# Mutating a nanobody against a HicA family toxin

A tyrosine on a β-strand is the lone aromatic residue in a patch rich in lysine and arginine. That patch belongs to the target, a HicA family toxin from a type II toxin-antitoxin system of Eubacteriales.

Target sequence: MSKNLDDILKNKGDLKPRQVEKVFNANGWYIVRTNNHNIYKKKGRPELVIAPIGNMNWKTFRDTCKRCGMAM

Starting binder, a 118-residue nanobody: EVQLQESGGGLVQAGGSLRLSCAASGSISSINRMGWYRQAPGKQREVVAVIFSDGDIDYVDSVKGRFTISRDNAKNTVYLQMNSLKPEDTAVYYCNVPVGSDYGSSEWGKGTLVTVSS

Predicted starting complex, target first:
Amino acid sequence: MSKNLDDILKNKGDLKPRQVEKVFNANGWYIVRTNNHNIYKKKGRPELVIAPIGNMNWKTFRDTCKRCGMAM
Amino acid sequence: EVQLQESGGGLVQAGGSLRLSCAASGSISSINRMGWYRQAPGKQREVVAVIFSDGDIDYVDSVKGRFTISRDNAKNTVYLQMNSLKPEDTAVYYCNVPVGSDYGSSEWGKGTLVTVSS
């Protein structure tokens, strides 16, 4: 996915796992564990980000991106 | 379109050493990070080591001092030198590299089995 975050969010559709991974990785969040969920970490940050292994609700994705300061 | 091939796994006695390699081929531009992960039977796939383009490295605590991640950018290859191996290190080891023009997506290798006998 090459669209920026604002373009992704205006569609208001659930995100495929690859779309979520693309945005998180572009913002420095990399996967550290995967099982029933994908768990992401960013160097220098104390929190973890949890994403479902399947499609992610767009509101949850938006709120996660805002909480973590991900680029719009 | 990106192909990852892990190698270097095998059976080794506790205390022994192995060196894993992961060669990336296909449509690869620049690689901003590479990682080694492992999955033991019945467990989740977990990070072992990540090396970033700025040379910074992150290890899981259980392998610090025993494992060393490195990369050869000319060969698009990442290595994991595993020393002082323990039975608890037994797992399938996978490499993970970013793909695509913006480095946001990643691909997994097919895995290489490491078995450490007591």

Numbering runs sequentially along each chain, with no antibody scheme, and all mutations were in the binder. Every structure and binding effect described here was predicted by computer, and none was measured in a laboratory.

## Round 1: F52Y

Benchmarked against the starting design, the F52Y variant ranked lower for predicted binding. The mutation added a hydroxyl to a CDR2 ring, but neither design could be placed reliably on the target, so contacts offered no explanation. F52 stayed.

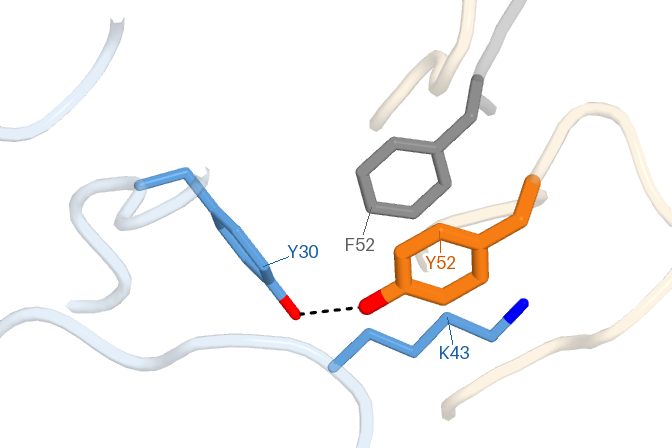
F52Y is shown with the old side chain in gray, the new one in orange, and target Y30 and K43 in blue. Each close-up shows one of several predicted models, with close polar atoms joined by dashes; the text follows the consensus of the predictions, so the two can differ.

## Round 2: D58N and G104A

The variant with D58N and G104A showed poorer modelled binding and was dropped. It removed a negative charge from CDR2 and added a methyl group to CDR3. The binding geometry remained uncertain, and the two effects could not be separated.

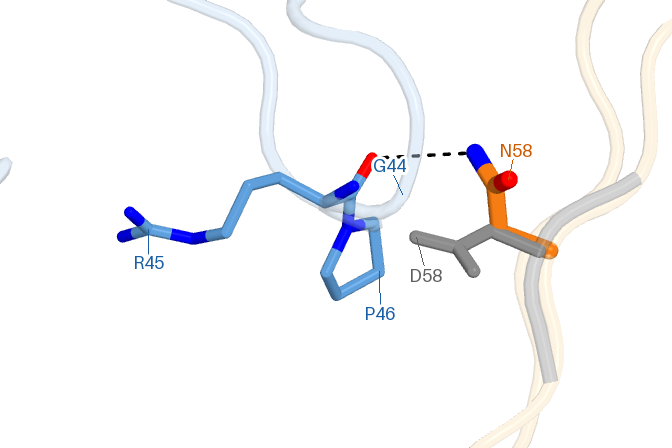
D58N is shown near target G44, R45 and P46, with the old binder laid onto the new pose.

## Round 3: F52L

For the F52L variant, predicted affinity fell relative to the running best, still the starting design. Leucine kept this CDR2 position hydrophobic but gave up the ring. Together with round 1, this suggested a preference for phenylalanine itself, though there was no dependable pose to show why.

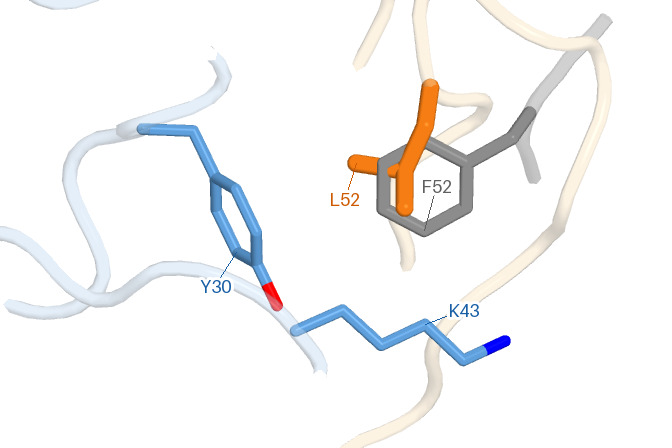
F52L is shown beside target Y30 and K43.

## Round 4: S105N

Against the running best, the S105N variant ranked higher for predicted binding and was carried forward. A credible pose now emerged, in which N105 of CDR3 lay against target R18 and K22 and hydrogen-bonded to E21 and the backbone of R18. Asparagine reaches farther than serine, and its amide both donates and accepts hydrogen bonds, which probably suited this charged helix.

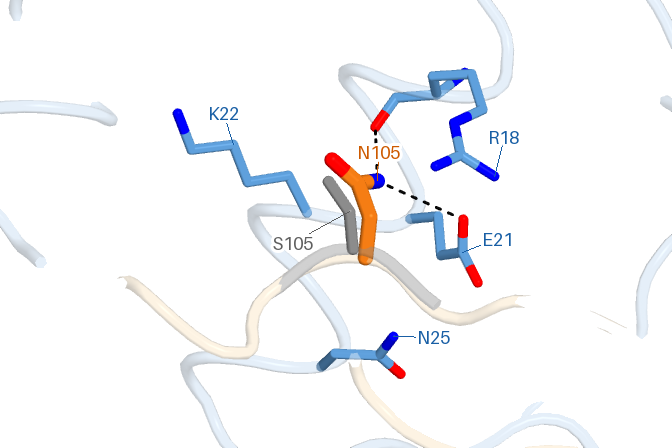
S105N is shown with target R18, E21, K22 and N25.

## Round 5: F52I

The F52I variant showed far poorer computed binding and was discarded. F52 had rested against target Y30, whereas the isoleucine variant had no clear placement. A branched aliphatic side chain was probably a poor substitute for a flat ring against tyrosine.

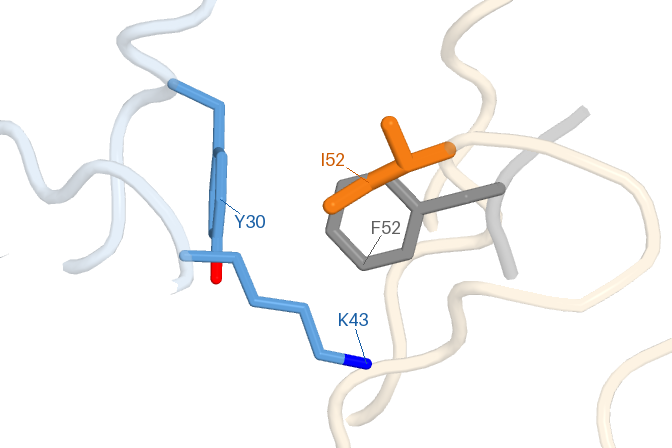
F52I is shown near target Y30 and K43.

## Round 6: D56G and E107D

With D56G and E107D together, predicted affinity fell sharply, and neither was kept. D56 in CDR2 had formed a salt bridge with target K43, as had E107 in CDR3 with target R18. Removing one carboxylate and shortening the other's reach left the pose uncertain, and either change could have been responsible.

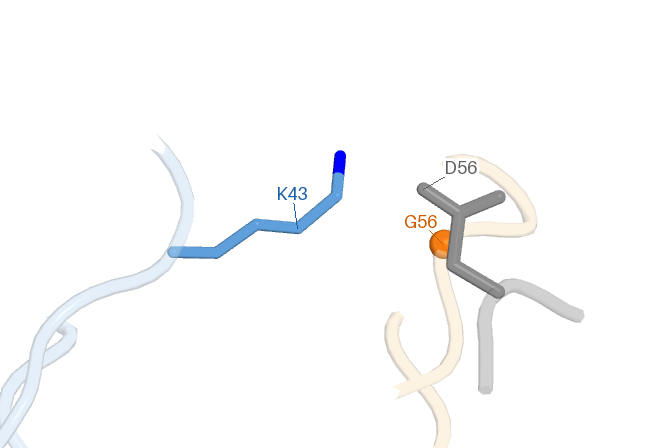
D56G is shown beside target K43.

## Round 7: Y103R

Benchmarked against the running best, the Y103R variant ranked about equally for predicted binding, so Y103 stayed. This CDR3 tyrosine had only grazed target N25, and arginine merely brushed N25 and A26. So little contact may explain why a large chemical change mattered so little.

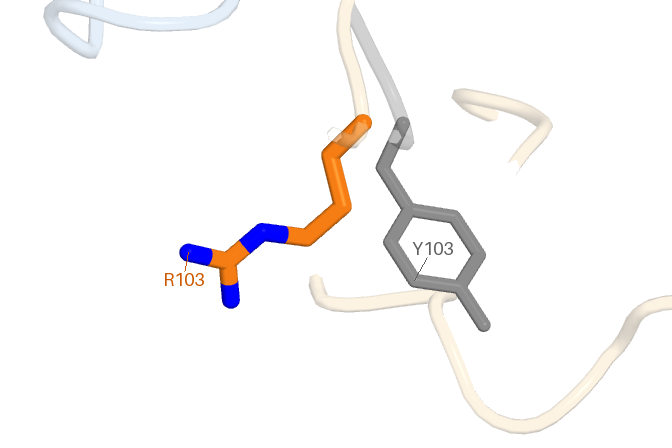
Y103R is shown, with no target residue close enough to draw.

## Round 8: R33K and G100Y

The variant with R33K and G100Y showed better predicted binding and became the running best. In CDR1, the binder's R33 had hydrogen-bonded to target N25 and leaned on Y30, while K33 simply rested against N25. In CDR3, G100 had made no lasting contact, but Y100 lay across target E21, K22 and N25 and hydrogen-bonded to N25. Tyrosine can cover the carbon-rich stems of such side chains while offering a polar tip.

The pose also shifted. Binder N32 gained a hydrogen bond to the backbone of target N25, binder V47 met target Y30, and F52 reached target N25. Binder Q44 lost touch with target N35, and binder R45 lost its packing and backbone hydrogen bond with target T34. Neither mutation was tested alone, so the credit belonged to the pair.

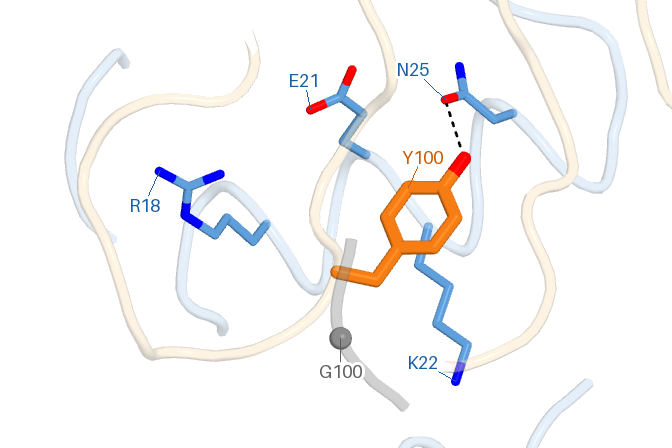
G100Y is shown with target R18, E21, K22 and N25, with the old binder laid onto the new pose.

## Round 9: D102W

For the D102W variant, expected affinity fell far below the running best, and D102 was retained. This CDR3 aspartate had only skimmed target K16 and Q19, yet with tryptophan the binder found no convincing position. Those faint contacts did not explain the drop, though added bulk or lost negative charge near a basic surface might.

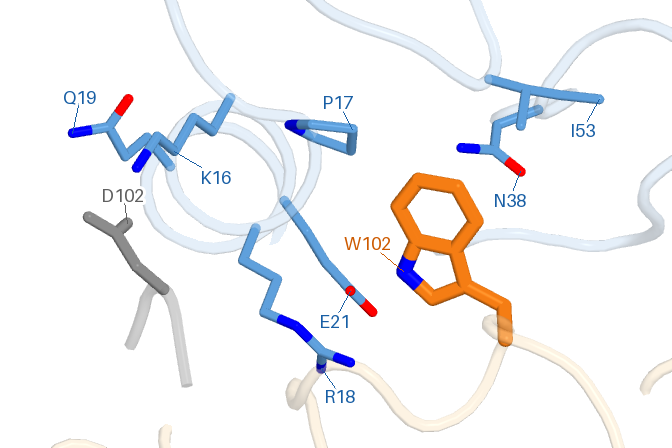
D102W is laid onto the earlier pose, near target residues including K16, R18, Q19 and E21.

## Round 10: Y103E

Compared with the running best, the Y103E variant ranked higher for modelled binding and was adopted. Y103 had by now been lightly touching target R18, and glutamate made no persistent contact, so direct contacts did not explain the gain. Longer-range attraction to the basic target was possible, although arginine here had carried no clear penalty in an earlier design.

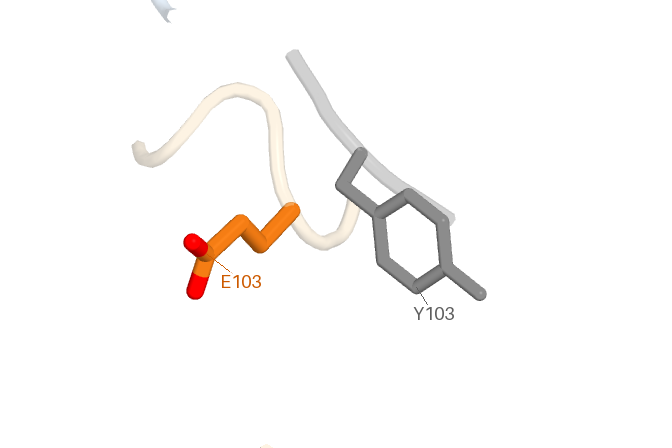
Y103E is shown, with no target residue within drawing distance.

## Round 11: V50N

The V50N variant showed much poorer predicted binding and was rejected. V50 in CDR2 had sat against target Y30, and with asparagine the pose became unreliable. A polar amide was probably costly to bury beside that ring.

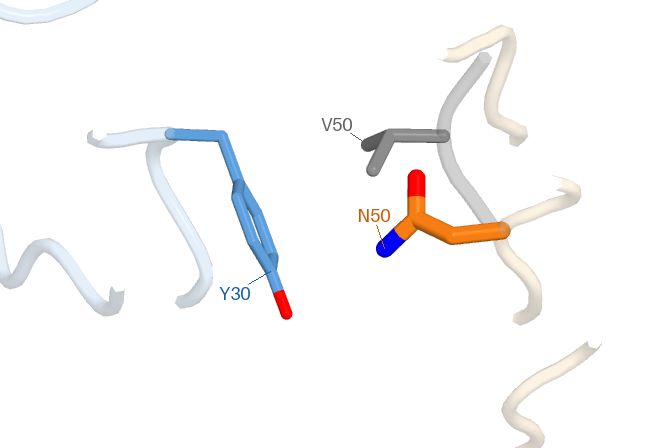
V50N is shown next to target Y30.

## Round 12: D58Y

For the D58Y variant, computed affinity fell steeply, so D58 stayed. The CDR2 aspartate had hydrogen-bonded to target Y30 and nestled against Y30 and K43. Tyrosine instead met target V32, I39 and L48 in a different pose. These hydrophobic contacts apparently could not replace the fit of a small acid beside a tyrosine and a lysine.

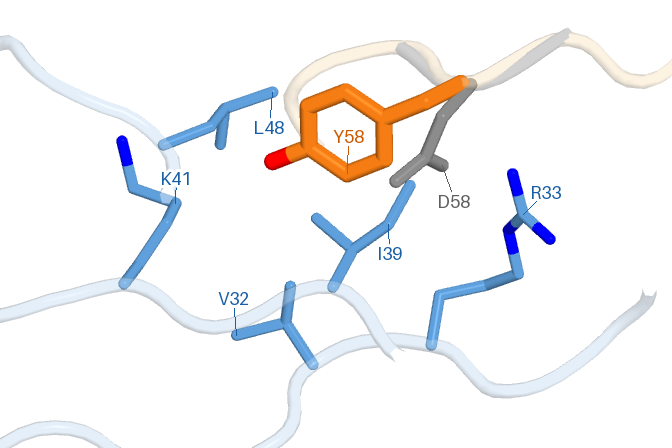
D58Y is shown with target V32, R33, I39, K41 and L48, with the old binder laid onto the new pose.

## Round 13: N32T and D56N

Against the running best, the variant with N32T and D56N ranked far lower for predicted binding and was dropped. N32 in CDR1 had hydrogen-bonded to the backbone of target N25, and D56 had paired with target K43. The variant had no trustworthy pose. Threonine's shorter reach, asparagine's lack of charge, or both may have been the cause.

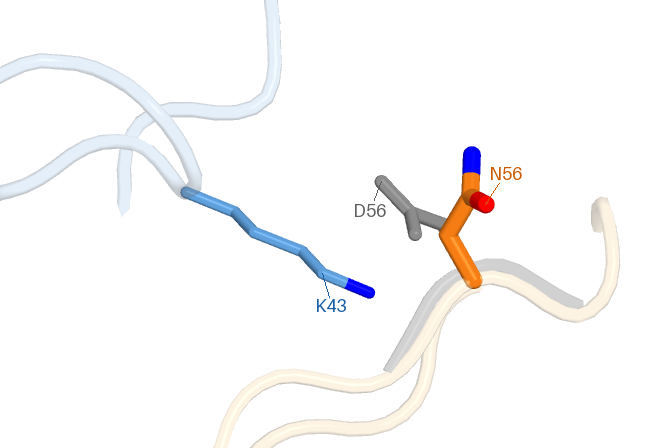
D56N is laid onto the earlier pose beside target K43.

## Round 14: F52M and P98N

The variant with F52M and P98N showed far poorer modelled binding and was set aside. F52 had fitted against target N25, G28 and Y30, and P98 in CDR3 against target E21. Both rigid residues gave way to flexible ones and the placement became uncertain, but this round could not apportion the loss.

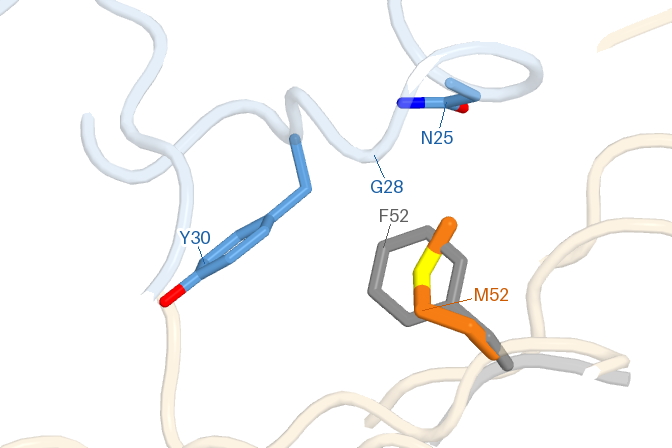
F52M is shown with target N25, G28 and Y30.

## Round 15: N105L

For the N105L variant, predicted affinity stayed about level with the running best, and N105 was kept. Though well connected in round 4, N105 by now only brushed target R18. Leucine held no stable contact, while binder E107 gained a salt bridge with R18. Position 105 seemed to have become less important as the interface changed.

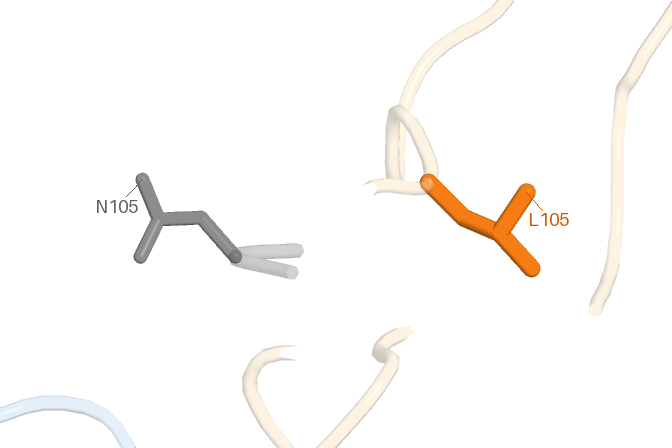
N105L is shown with the old binder laid onto the new pose and no target residue near enough to draw.

## Round 16: V50M

Benchmarked against the running best, the V50M variant ranked far lower for computed binding and was discarded. Valine's contact with target Y30 gave way to an unresolved pose. Methionine is also hydrophobic but is longer, which suggested that shape mattered here as well as polarity.

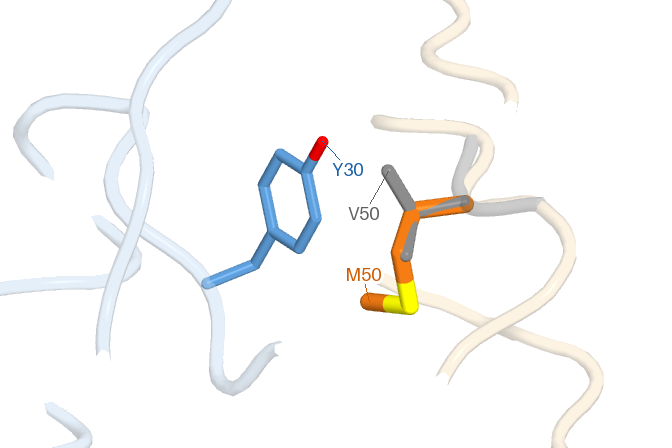
V50M is laid onto the earlier pose next to target Y30.

## Round 17: V50W

The V50W variant showed much poorer predicted binding, so V50 stayed. Tryptophan might in principle stack on target Y30, where valine had packed, but no reliable pose emerged. With asparagine and methionine also disfavored, the space appeared to suit a small, nonpolar side chain.

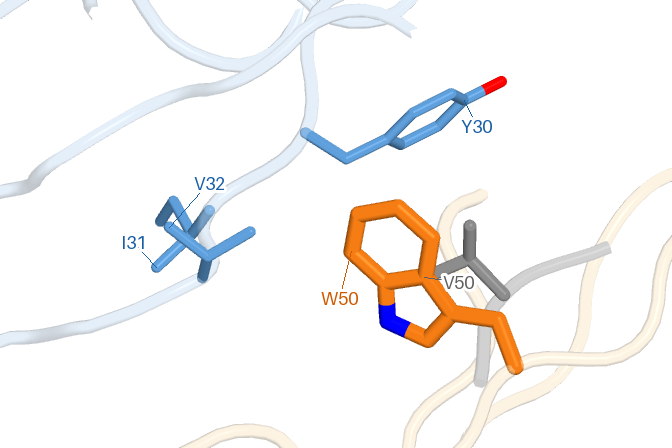
V50W is shown with target Y30, I31 and V32.

## Round 18: D58Y and Y100D

With D58Y and Y100D together, expected affinity fell far below the running best, and neither was kept. D58 had engaged target Y30 and K43, and Y100 had covered target E21, K22 and N25. The variant could not be placed with confidence. D58Y alone had already caused a large drop, so the effect of Y100D remained unknown.

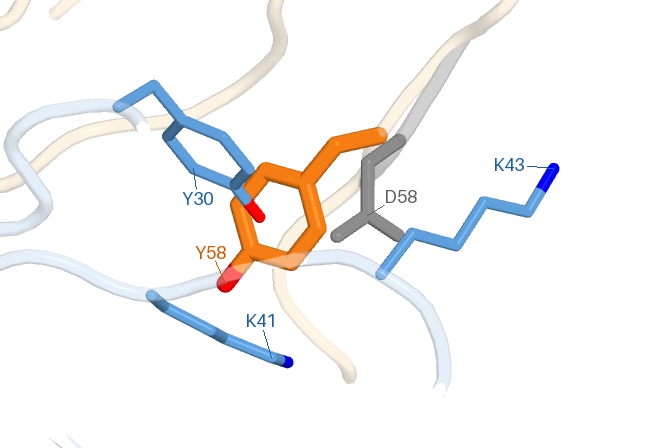
D58Y is laid onto the earlier pose near target Y30, K41 and K43.

## Round 19: P98N

Compared with the running best, the P98N variant ranked far lower for predicted binding and was rejected. Proline had pressed against target E21, and without it the pose was ill defined, perhaps because its ring also held CDR3 in shape. This mutation alone could have accounted for round 14, leaving the effect of F52M open.

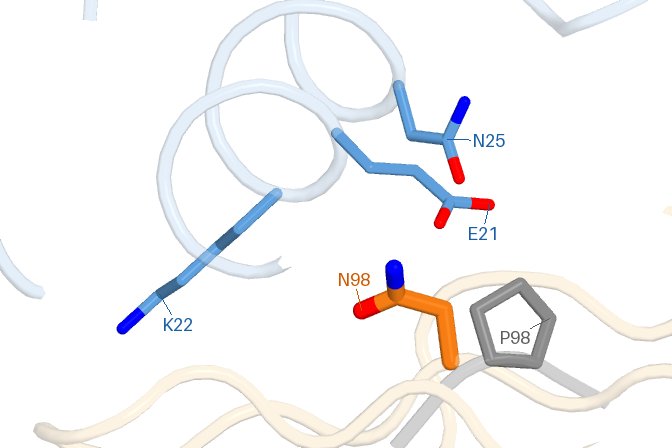
P98N is shown with target E21, K22 and N25.

## The best design

The best design carried R33K, G100Y, Y103E and S105N. It ranked far above the start for predicted binding, and its interface was modelled with moderate confidence.

Final sequence: EVQLQESGGGLVQAGGSLRLSCAASGSISSINKMGWYRQAPGKQREVVAVIFSDGDIDYVDSVKGRFTISRDNAKNTVYLQMNSLKPEDTAVYYCNVPVYSDEGNSEWGKGTLVTVSS

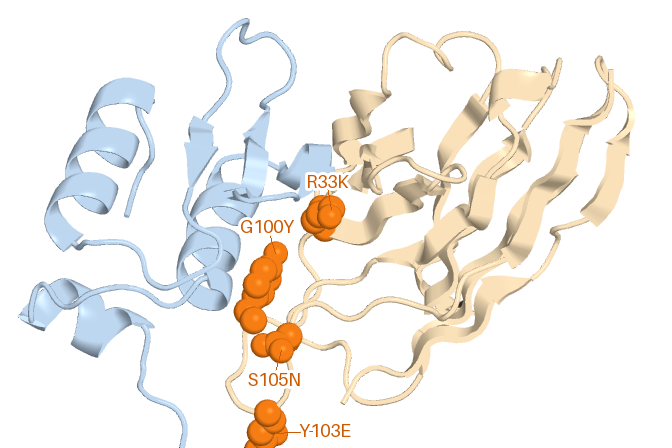
The whole complex is shown with the target in pale blue, the binder in pale orange, and side chains that differ from the start as orange spheres.

## What this target wants from a binder

Around target Y30, the predictions favored a compact hydrophobic valine at binder position 50, a phenylalanine ring at 52 and a small, hydrogen-bonding acid at 58. Binder D56 supplied a salt bridge to target K43, though it was never mutated alone. Framework residues Y37 and V47, both untested, hydrogen-bonded to the target's backbone at I31 and V32, respectively.

Along the target helix, the predictions favored proline at 98 against target E21, and tyrosine at 100 together with lysine at 33, both touching target N25. They also preferred acids in CDR3: D102 formed a salt bridge with target R18 in the final model, and E103 helped without a lasting contact. Asparagine at 105 helped early, but leucine later did about as well.

The predictions argued against polar or larger residues at 50, against tyrosine, leucine or isoleucine at 52, and against replacing the proline at 98 with asparagine. They also disfavored bulky aromatics in place of the aspartates at 58 and 102.